# Side-chain changes in a minibinder directed at a hydrogenase maturation protease

The target was a hydrogenase maturation protease from Thermoprotei, possibly a single domain of it: MYEKINREDELVEILEKFIIPKKTAIIGLGNELRCDDAFGVLVTNALQKILPPHIGNCVKIVTASTNPEAFLDVFDSYENIIVLDTLAPSLNNKGLMATELDPEFMEEYRLTTHSVSLGKLISGKKTLLIGIYASCLDYEIKISLQTAKAMSMVIRSVYKSLLSRCNLIE

The starting design was an 83-residue minibinder: QDLRELILDVVAKLVQLLIEVLPEDDDDPDLINLDDQDKRDRLTDRASRYVEEVSDDPDDPEVSERYLEAALAVMVAFFGPNQ

Computed backbone of the complex, before any changes:
Amino acid sequence: MYEKINREDELVEILEKFIIPKKTAIIGLGNELRCDDAFGVLVTNALQKILPPHIGNCVKIVTASTNPEAFLDVFDSYENIIVLDTLAPSLNNKGLMATELDPEFMEEYRLTTHSVSLGKLISGKKTLLIGIYASCLDYEIKISLQTAKAMSMVIRSVYKSLLSRCNLIE
Amino acid sequence: QDLRELILDVVAKLVQLLIEVLPEDDDDPDLINLDDQDKRDRLTDRASRYVEEVSDDPDDPEVSERYLEAALAVMVAFFGPNQ
Repeated sequence: MYEKINREDELVEILEKFIIPKKTAIIGLGNELRCDDAFGVLVTNALQKILPPHIGNCVKIVTASTNPEAFLDVFDSYENIIVLDTLAPSLNNKGLMATELDPEFMEEYRLTTHSVSLGKLISGKKTLLIGIYASCLDYEIKISLQTAKAMSMVIRSVYKSLLSRCNLIE
Repeated sequence: QDLRELILDVVAKLVQLLIEVLPEDDDDPDLINLDDQDKRDRLTDRASRYVEEVSDDPDDPEVSERYLEAALAVMVAFFGPNQ
């Protein structure tokens, strides 16, 4: 069941329940040259720049782009995986969504642009997909208004959730 | 603590500025051109002025510099290639 995200506090609640200090990785997927497919890459790049350095002791954040297999060591080292990705355009679904992925159902992974490769990497892991349904996937360095708004919501929600779950460990 | 809240506000403000600066010159009003230097320059100028407006002590360069650094970090994430 996919959960459409309409408000920042909804996403913060989901993230605070999912994030476990020292056991969580956040993975940005996508192609920054393909319009809205830049979403996950841009979000993790922003997070890596705005988060305090000590957050790295609590959560691993990587920008895997189109090659998540290059980060197999991260997938192996962390029990809880948050994937930020762009979802294939849908007539019935729009906007930002979050769902926990079931490794046994490959059909759920068809929502992402890299669903086959991702299914192998997340096998045996608790995985949260945060995705934006694409409005544009052309080979252009652009993003849609909807994707820009989603980036703001996700950056802010992750920042708040990490400060809440990780900052008190100092 | 104040820096954390400012960073959250800067992220929200930058997206609002992207939306406001965006569509008047584009062929497609639903898309933001991230490879547009004029839009980058205007957004950078607006973000810098916003940081100056919300700084508790605009004459303290350490405070103003940290706020500007947060805004620029988000800008670099959105517009990327020169970093």

The site combined a helical surface with a strand edge. Binder helix 1 lay along target residues A148 to L163, and helix 3 met target A46, K49 and M151. A short binder strand and its flanking loops formed backbone hydrogen bonds with target I141, I143 and L145.

All structures and effects on binding were computed, so they are plausible estimates rather than measurements. Each variant was built from and compared with the best design so far, called the reference. All changes were in the binder.

## 1. A12D and A77V

A12 in helix 1 had rested against target R156, and A77 in helix 3 against target A46. Swapping in A12D and A77V gave a weaker predicted binder. The variant could not be placed reliably, so the effects of added charge and added bulk remained unresolved.

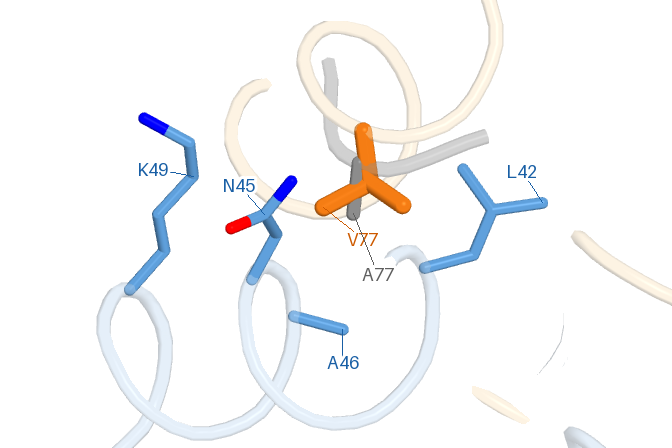
A77V beside target L42, N45, A46 and K49, with the old side chain gray, the new one orange and target residues blue. These views use one predicted model apiece and draw its polar contacts as dashes; the text follows the consensus of the predictions, so the two can differ.

## 2. L8D and L31H

L8 had contacted target R156, Y159 and K160, while the strand residue L31 met target C136, K142 and S144. Once L8D and L31H were made, recognition was predicted to deteriorate. No dependable binding arrangement emerged, but replacing two leucines with polar residues plausibly sacrificed nonpolar packing.

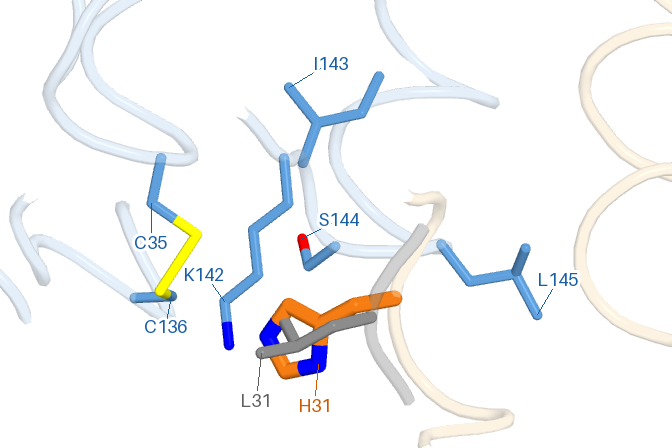
L31H among target C35, C136 and K142 to L145.

## 3. R4P and A12D

Near the start of helix 1, R4 had touched target L163, and A12 lay against target R156. With R4P and A12D, the modelled association seemed to improve, and this variant became the reference.

P4 retained target L163, while D12 only grazed target S152 and R156. Binder F78 gained target I155, and binder A73 lost its packing against target K49. Proline is often tolerated in a first helical turn, and aspartate may complement the nearby arginine, but neither contribution was isolated.

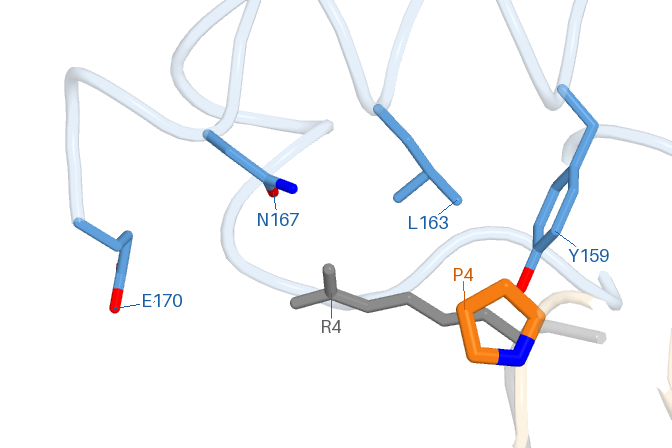
R4P near target Y159, L163, N167 and E170.

## 4. I19V, I32E and L34M

I19 had touched target L145 and K149, while I32 and L34 paired with the target backbone and covered I141 to I143 and L145. Relative to the reference, the variant with I19V, I32E and L34M was predicted to bind far worse. Its placement was uncertain. A charge at position 32, facing nonpolar target I143 and L145, was one plausible cause.

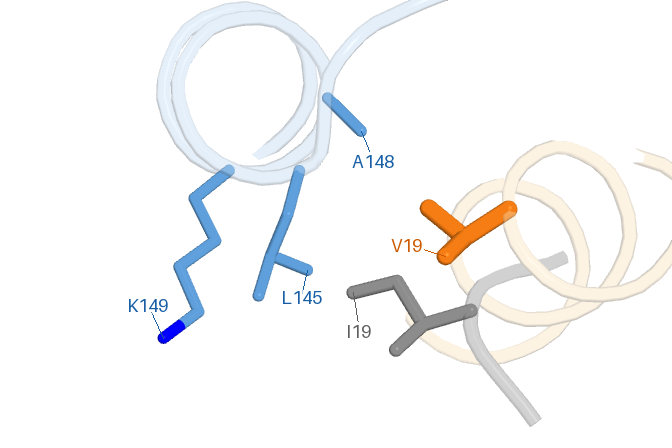
I19V beside target L145, A148 and K149.

## 5. P29V and L31Q

The loop residue P29 had no lasting target contact, whereas L31 lay against target C136, K142 and S144. Introducing P29V and L31Q left a much weaker predicted binder, with no well-defined complex. Losing proline may have loosened the approach to the strand, and glutamine may have packed less well than leucine.

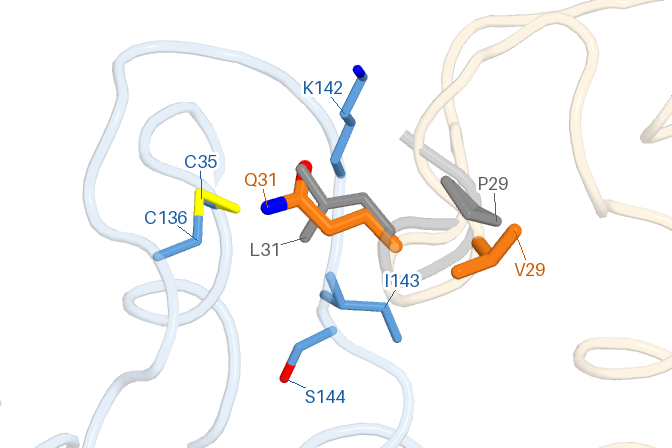
L31Q and P29V with target C35, C136 and K142 to S144.

## 6. D12S and A77L

D12 had brushed target S152 and R156, and A77 sat against target A46 and K49. When D12S and A77L were made, predicted recognition deteriorated sharply.

S12 hydrogen-bonded to target R156, and L77 reached target L42, A46, M151 and I155. However, binder V74 lost target I50, and binder F78 exchanged target I155 for I143. The leucine may have gained its contacts by displacing its neighbours, although the lost charge at position 12 could also have mattered.

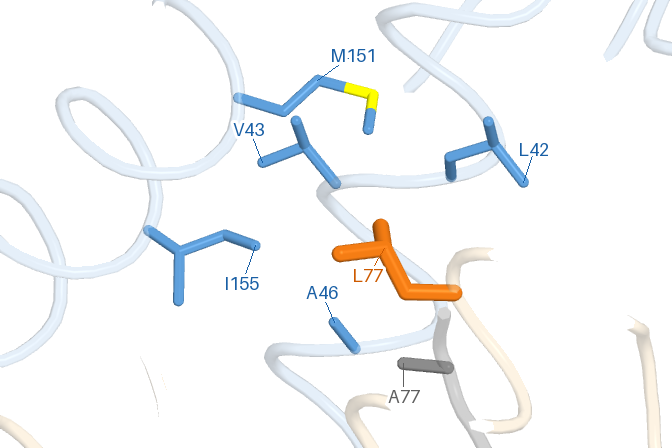
A77L among target L42, V43, A46, M151 and I155, with the old binder laid onto the new pose.

## 7. P4V, L31V and A77W

P4 had met target L163, L31 target C136, K142 and S144, and A77 target A46 and K49. With P4V, L31V and A77W, the computed association seemed to deteriorate greatly.

V4 added target Y159, but V31 kept only target K142, and W77 lay against target N45 and K49. Binder I7 and V11 lost target Y159 and R156, respectively. Valine was perhaps too short at position 31, and tryptophan too bulky at 77.

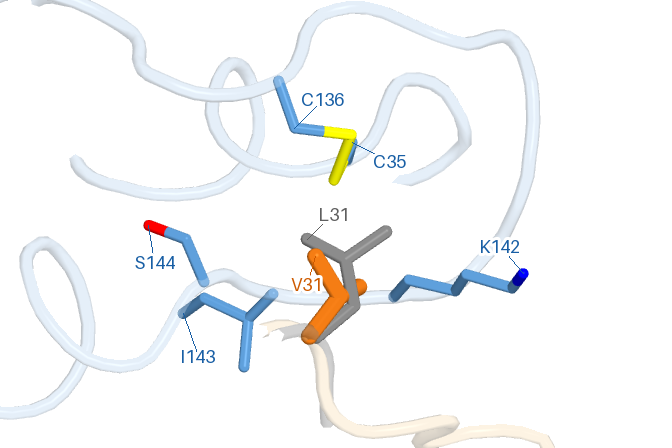
L31V beside target C35, C136 and K142 to S144.

## 8. L8D and A77V

L8 had lain against target R156, Y159 and K160, and A77 against target A46 and K49. Compared with the reference, L8D with A77V was expected to bind far worse. No reliable complex was obtained. Although two of its target neighbours were basic, position 8 probably needed to cover their aliphatic stems and the tyrosine ring, a poor role for aspartate.

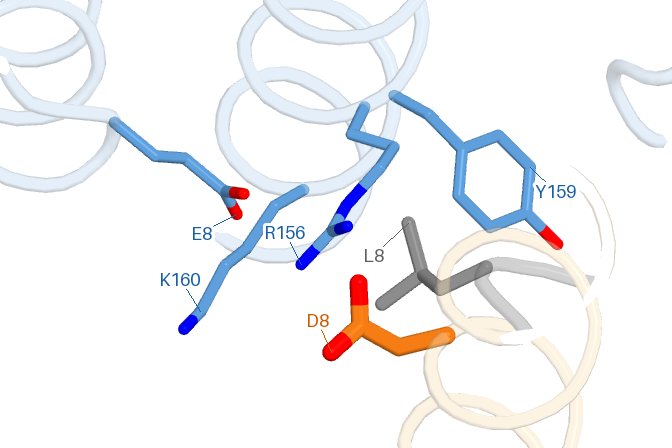
L8D near target E8, R156, Y159 and K160.

## 9. L8N and A77L

This variant also altered L8, beside target R156, Y159 and K160, and A77, beside target A46 and K49. Swapping in L8N and A77L produced a much weaker predicted binder that could not be positioned with confidence. Asparagine is neutral, so lost hydrophobic surface could explain all the position 8 results, although each involved a second change.

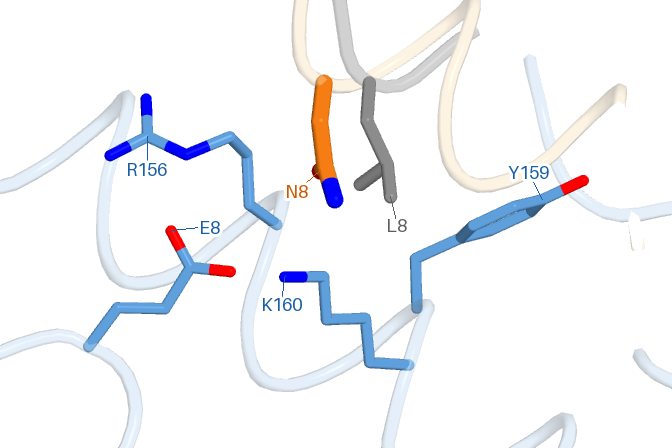
L8N near target E8, R156, Y159 and K160.

## 10. V10A, D12A and D35Y

V10 had no persistent target partner, D12 lightly touched target S152 and R156, and D35 met target I141. Once V10A, D12A and D35Y were made, recognition was predicted to decline steeply.

A12 rested on target R156 and Y35 on target I141, A10 stayed clear of the target, and binder V74 lost target I50. These modest differences did not explain so large a decline.

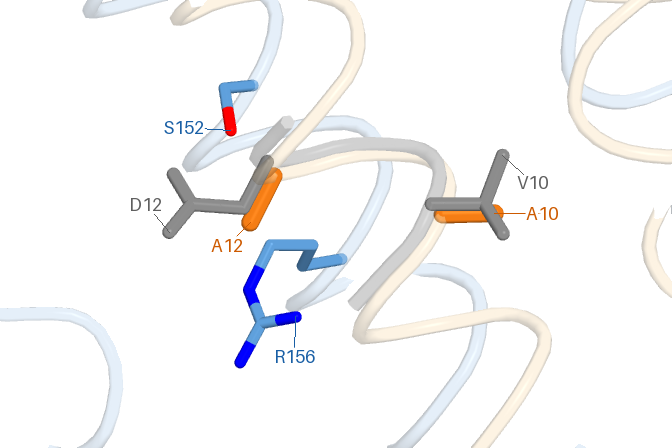
D12A and V10A with target S152 and R156.

## 11. F78H and N82K

F78 had contacted target I155, and N82, near the binder's end, skimmed target K49. With F78H and N82K, the modelled association appeared to weaken severely, and the geometry was unresolved. Histidine may have suited the hydrophobic patch poorly, and the new lysine may have repelled target K49.

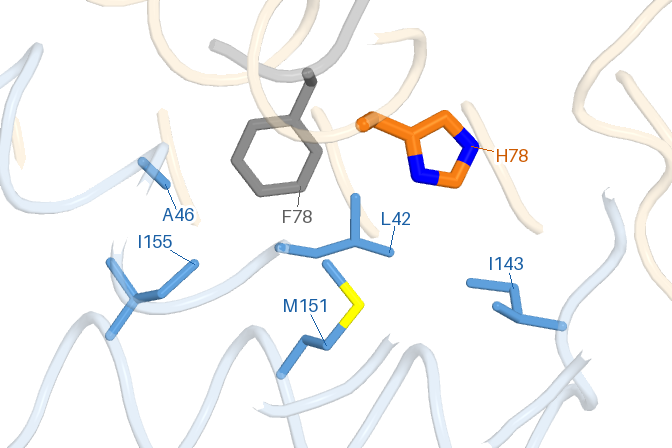
F78H among target L42, A46, I143, M151 and I155.

## 12. L18M, L31Y and D41A

L31 had touched target C136, K142 and S144, while L18 in helix 1 and D41 in helix 2 lacked steady target partners. Relative to the reference, the combination of L18M, L31Y and D41A was predicted to bind better, and all three were carried forward.

Y31 kept the leucine's contacts, added target C35 and I143, and hydrogen-bonded to the backbone of target S135. Binder I32 and N33 lost packing against target L145 and K142, respectively. A broad ring tipped with a hydroxyl offered the likeliest explanation, though M18 and A41, still off the interface, could have acted through the fold.

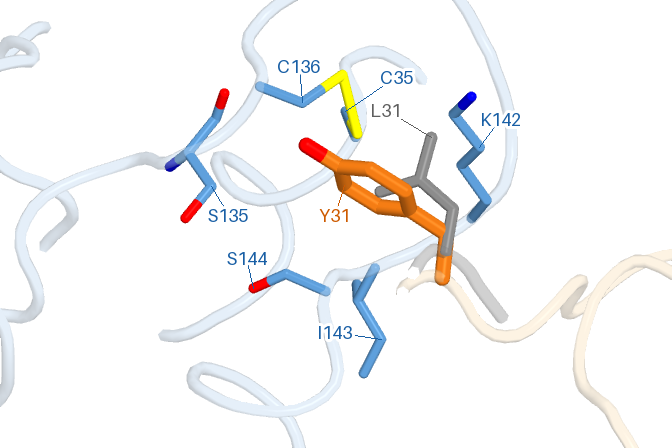
L31Y among target C35, S135, C136 and K142 to S144.

## 13. D25I and Y67F

Neither D25, in a loop, nor Y67, in helix 3, had consistently touched the target. Introducing D25I and Y67F gave a far weaker predicted binder of uncertain placement. Contacts offered no explanation, though the lost polar groups may have supported the binder's own structure.

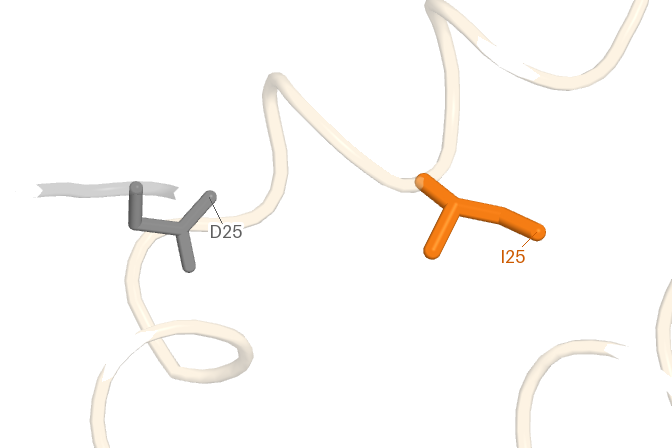
D25I, with the variant laid onto the earlier design's pose and no target residue close enough to draw.

## 14. A70K and V74L

In helix 3, A70 had no regular target contact, and V74 rested on target I50. When A70K and V74L were made, computed recognition deteriorated greatly.

L74 covered target A46 and I50, while K70 only grazed target K49, I50 and L51. Binder D12 gained a salt bridge to target R156, among other additions, but binder I19 lost target A148. Placing lysine beside a basic and otherwise nonpolar patch may have outweighed the gains.

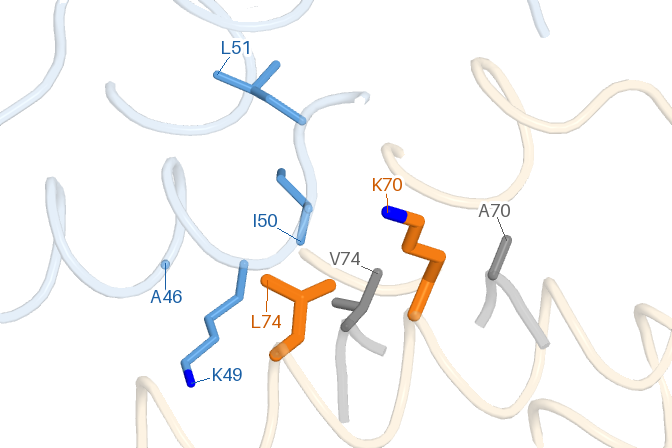
V74L and A70K beside target A46, K49, I50 and L51.

## 15. K39F, A73G and A77V

K39 had made no stable target contact, A73 brushed target K49 and I50, and A77 met target A46 and K49. With K39F, A73G and A77V, the predicted association seemed to deteriorate.

Contacts at positions 39 and 73 were unchanged, while V77 touched target A46 and I155. Binder helix 1 gained contacts near its start, but its V15 lost target S152 and its I19 lost target A148 and K149. Extra bulk at position 77 may have tilted the binder.

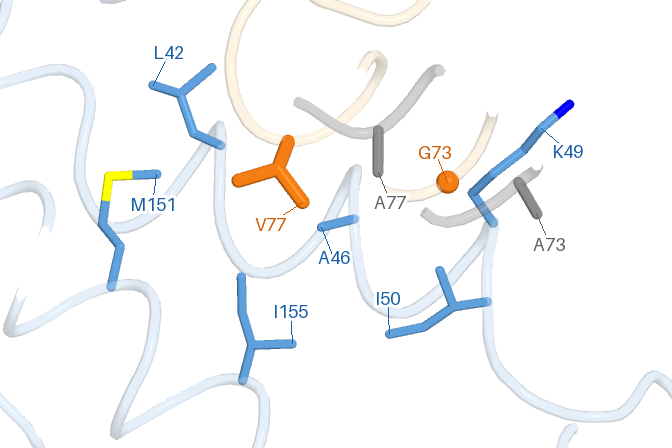
A77V and A73G near target L42, A46, K49, I50, M151 and I155, with the old binder laid onto the new pose.

## 16. I7T and A73G

I7 had leaned on target Y159, and A73 lightly touched target K49 and I50. Against the reference, I7T with A73G was expected to bind much worse.

T7 contacted target I50 and Y159, G73 skimmed target K49, and binder Y31 lost its hydrogen bond to target S135. The smaller, polar threonine probably matched its hydrophobic partners less well, despite reaching both.

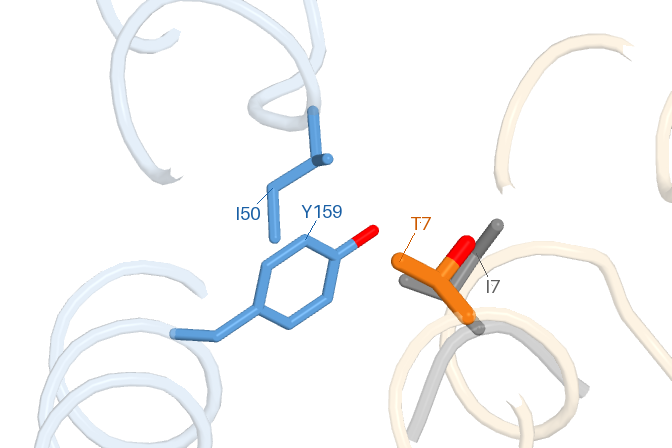
I7T beside target I50 and Y159.

## 17. R66T, A70K and V76E

R66 and A70 had lacked lasting target contacts, and V76 just reached target K49. Swapping in R66T, A70K and V76E left a weaker predicted binder.

E76 formed a salt bridge with target K49, K70 grazed target K49 and I50, and T66 stayed off the interface. An exposed salt bridge often contributes little, and this one may not have offset the lysine at position 70 or the loss of R66.

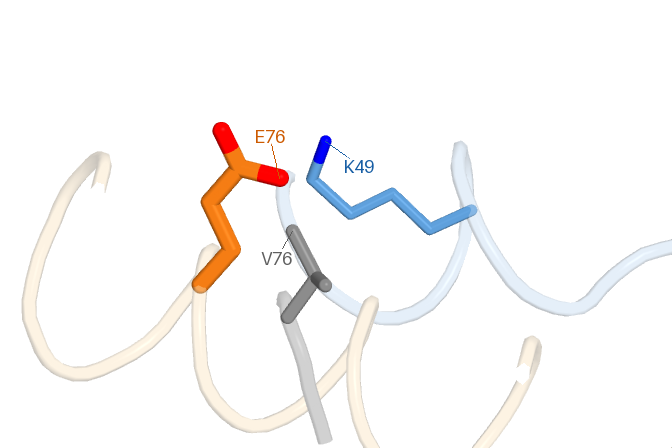
V76E beside target K49, with the old binder laid onto the new pose.

## 18. A73G and V74L

A73 had brushed target K49 and I50, and V74 sat against target I50. Once A73G and V74L were made, recognition was predicted to improve, and both changes were kept.

L74 spanned target A46 and I50, while G73 only skimmed target K49. Binder I7 gained target I50, binder F78 gained target A46, and binder A77 shifted from target K49 to N45. Leucine may have filled the space better while glycine allowed a closer approach. Each had appeared in poorer variants, suggesting that the accompanying changes were costly or that these two worked together.

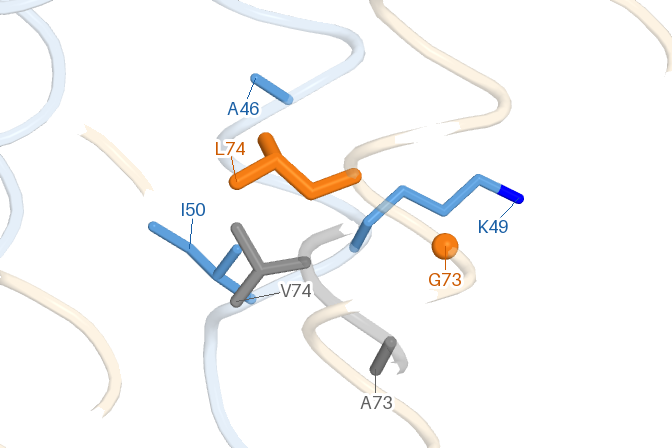
V74L and A73G beside target A46, K49 and I50.

## The final design and the target's preferences

Variant 18 was the best overall and was predicted to bind far better than the start. It carried R4P, A12D, L18M, L31Y, D41A, A73G and V74L.

Its sequence was: QDLPELILDVVDKLVQLMIEVLPEDDDDPDYINLDDQDKRARLTDRASRYVEEVSDDPDDPEVSERYLEAALGLMVAFFGPNQ

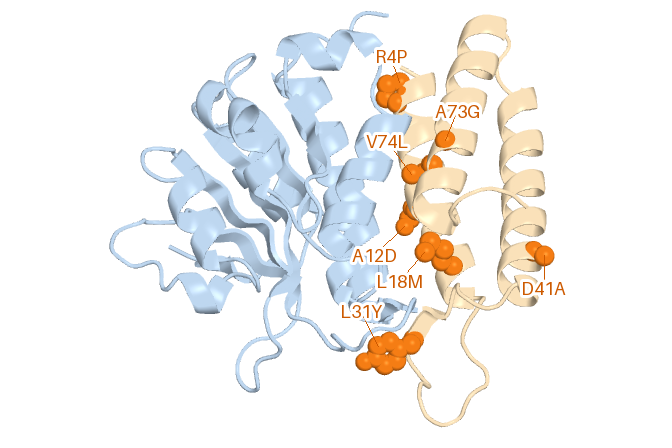
The final complex, with the target pale blue, the binder pale orange and side chains that differ from the start as orange spheres.

The predictions favored a nonpolar face on binder helix 1, formed by I7, L8, V11, V15 and I19, accompanied by proline at 4 and aspartate at 12 near target S152 and R156. Along the target strand, they favored backbone pairing through binder positions 30, 32 and 34, with tyrosine at 31 and a hydrophobic residue at 32. In binder helix 3, they favored large hydrophobic side chains at 74 and 78, covering target A46, I50, M151 and I155, flanked by small residues at 70, 73 and 77.

Predicted binding fell in every variant with a polar replacement at binder position 7, 8, 32 or 78, lysine at 70, a residue larger than alanine at 77, or histidine, glutamine or valine at 31. Because changes always came in groups, these preferences remained inferences, best supported where they recurred, as at positions 8, 31 and 77.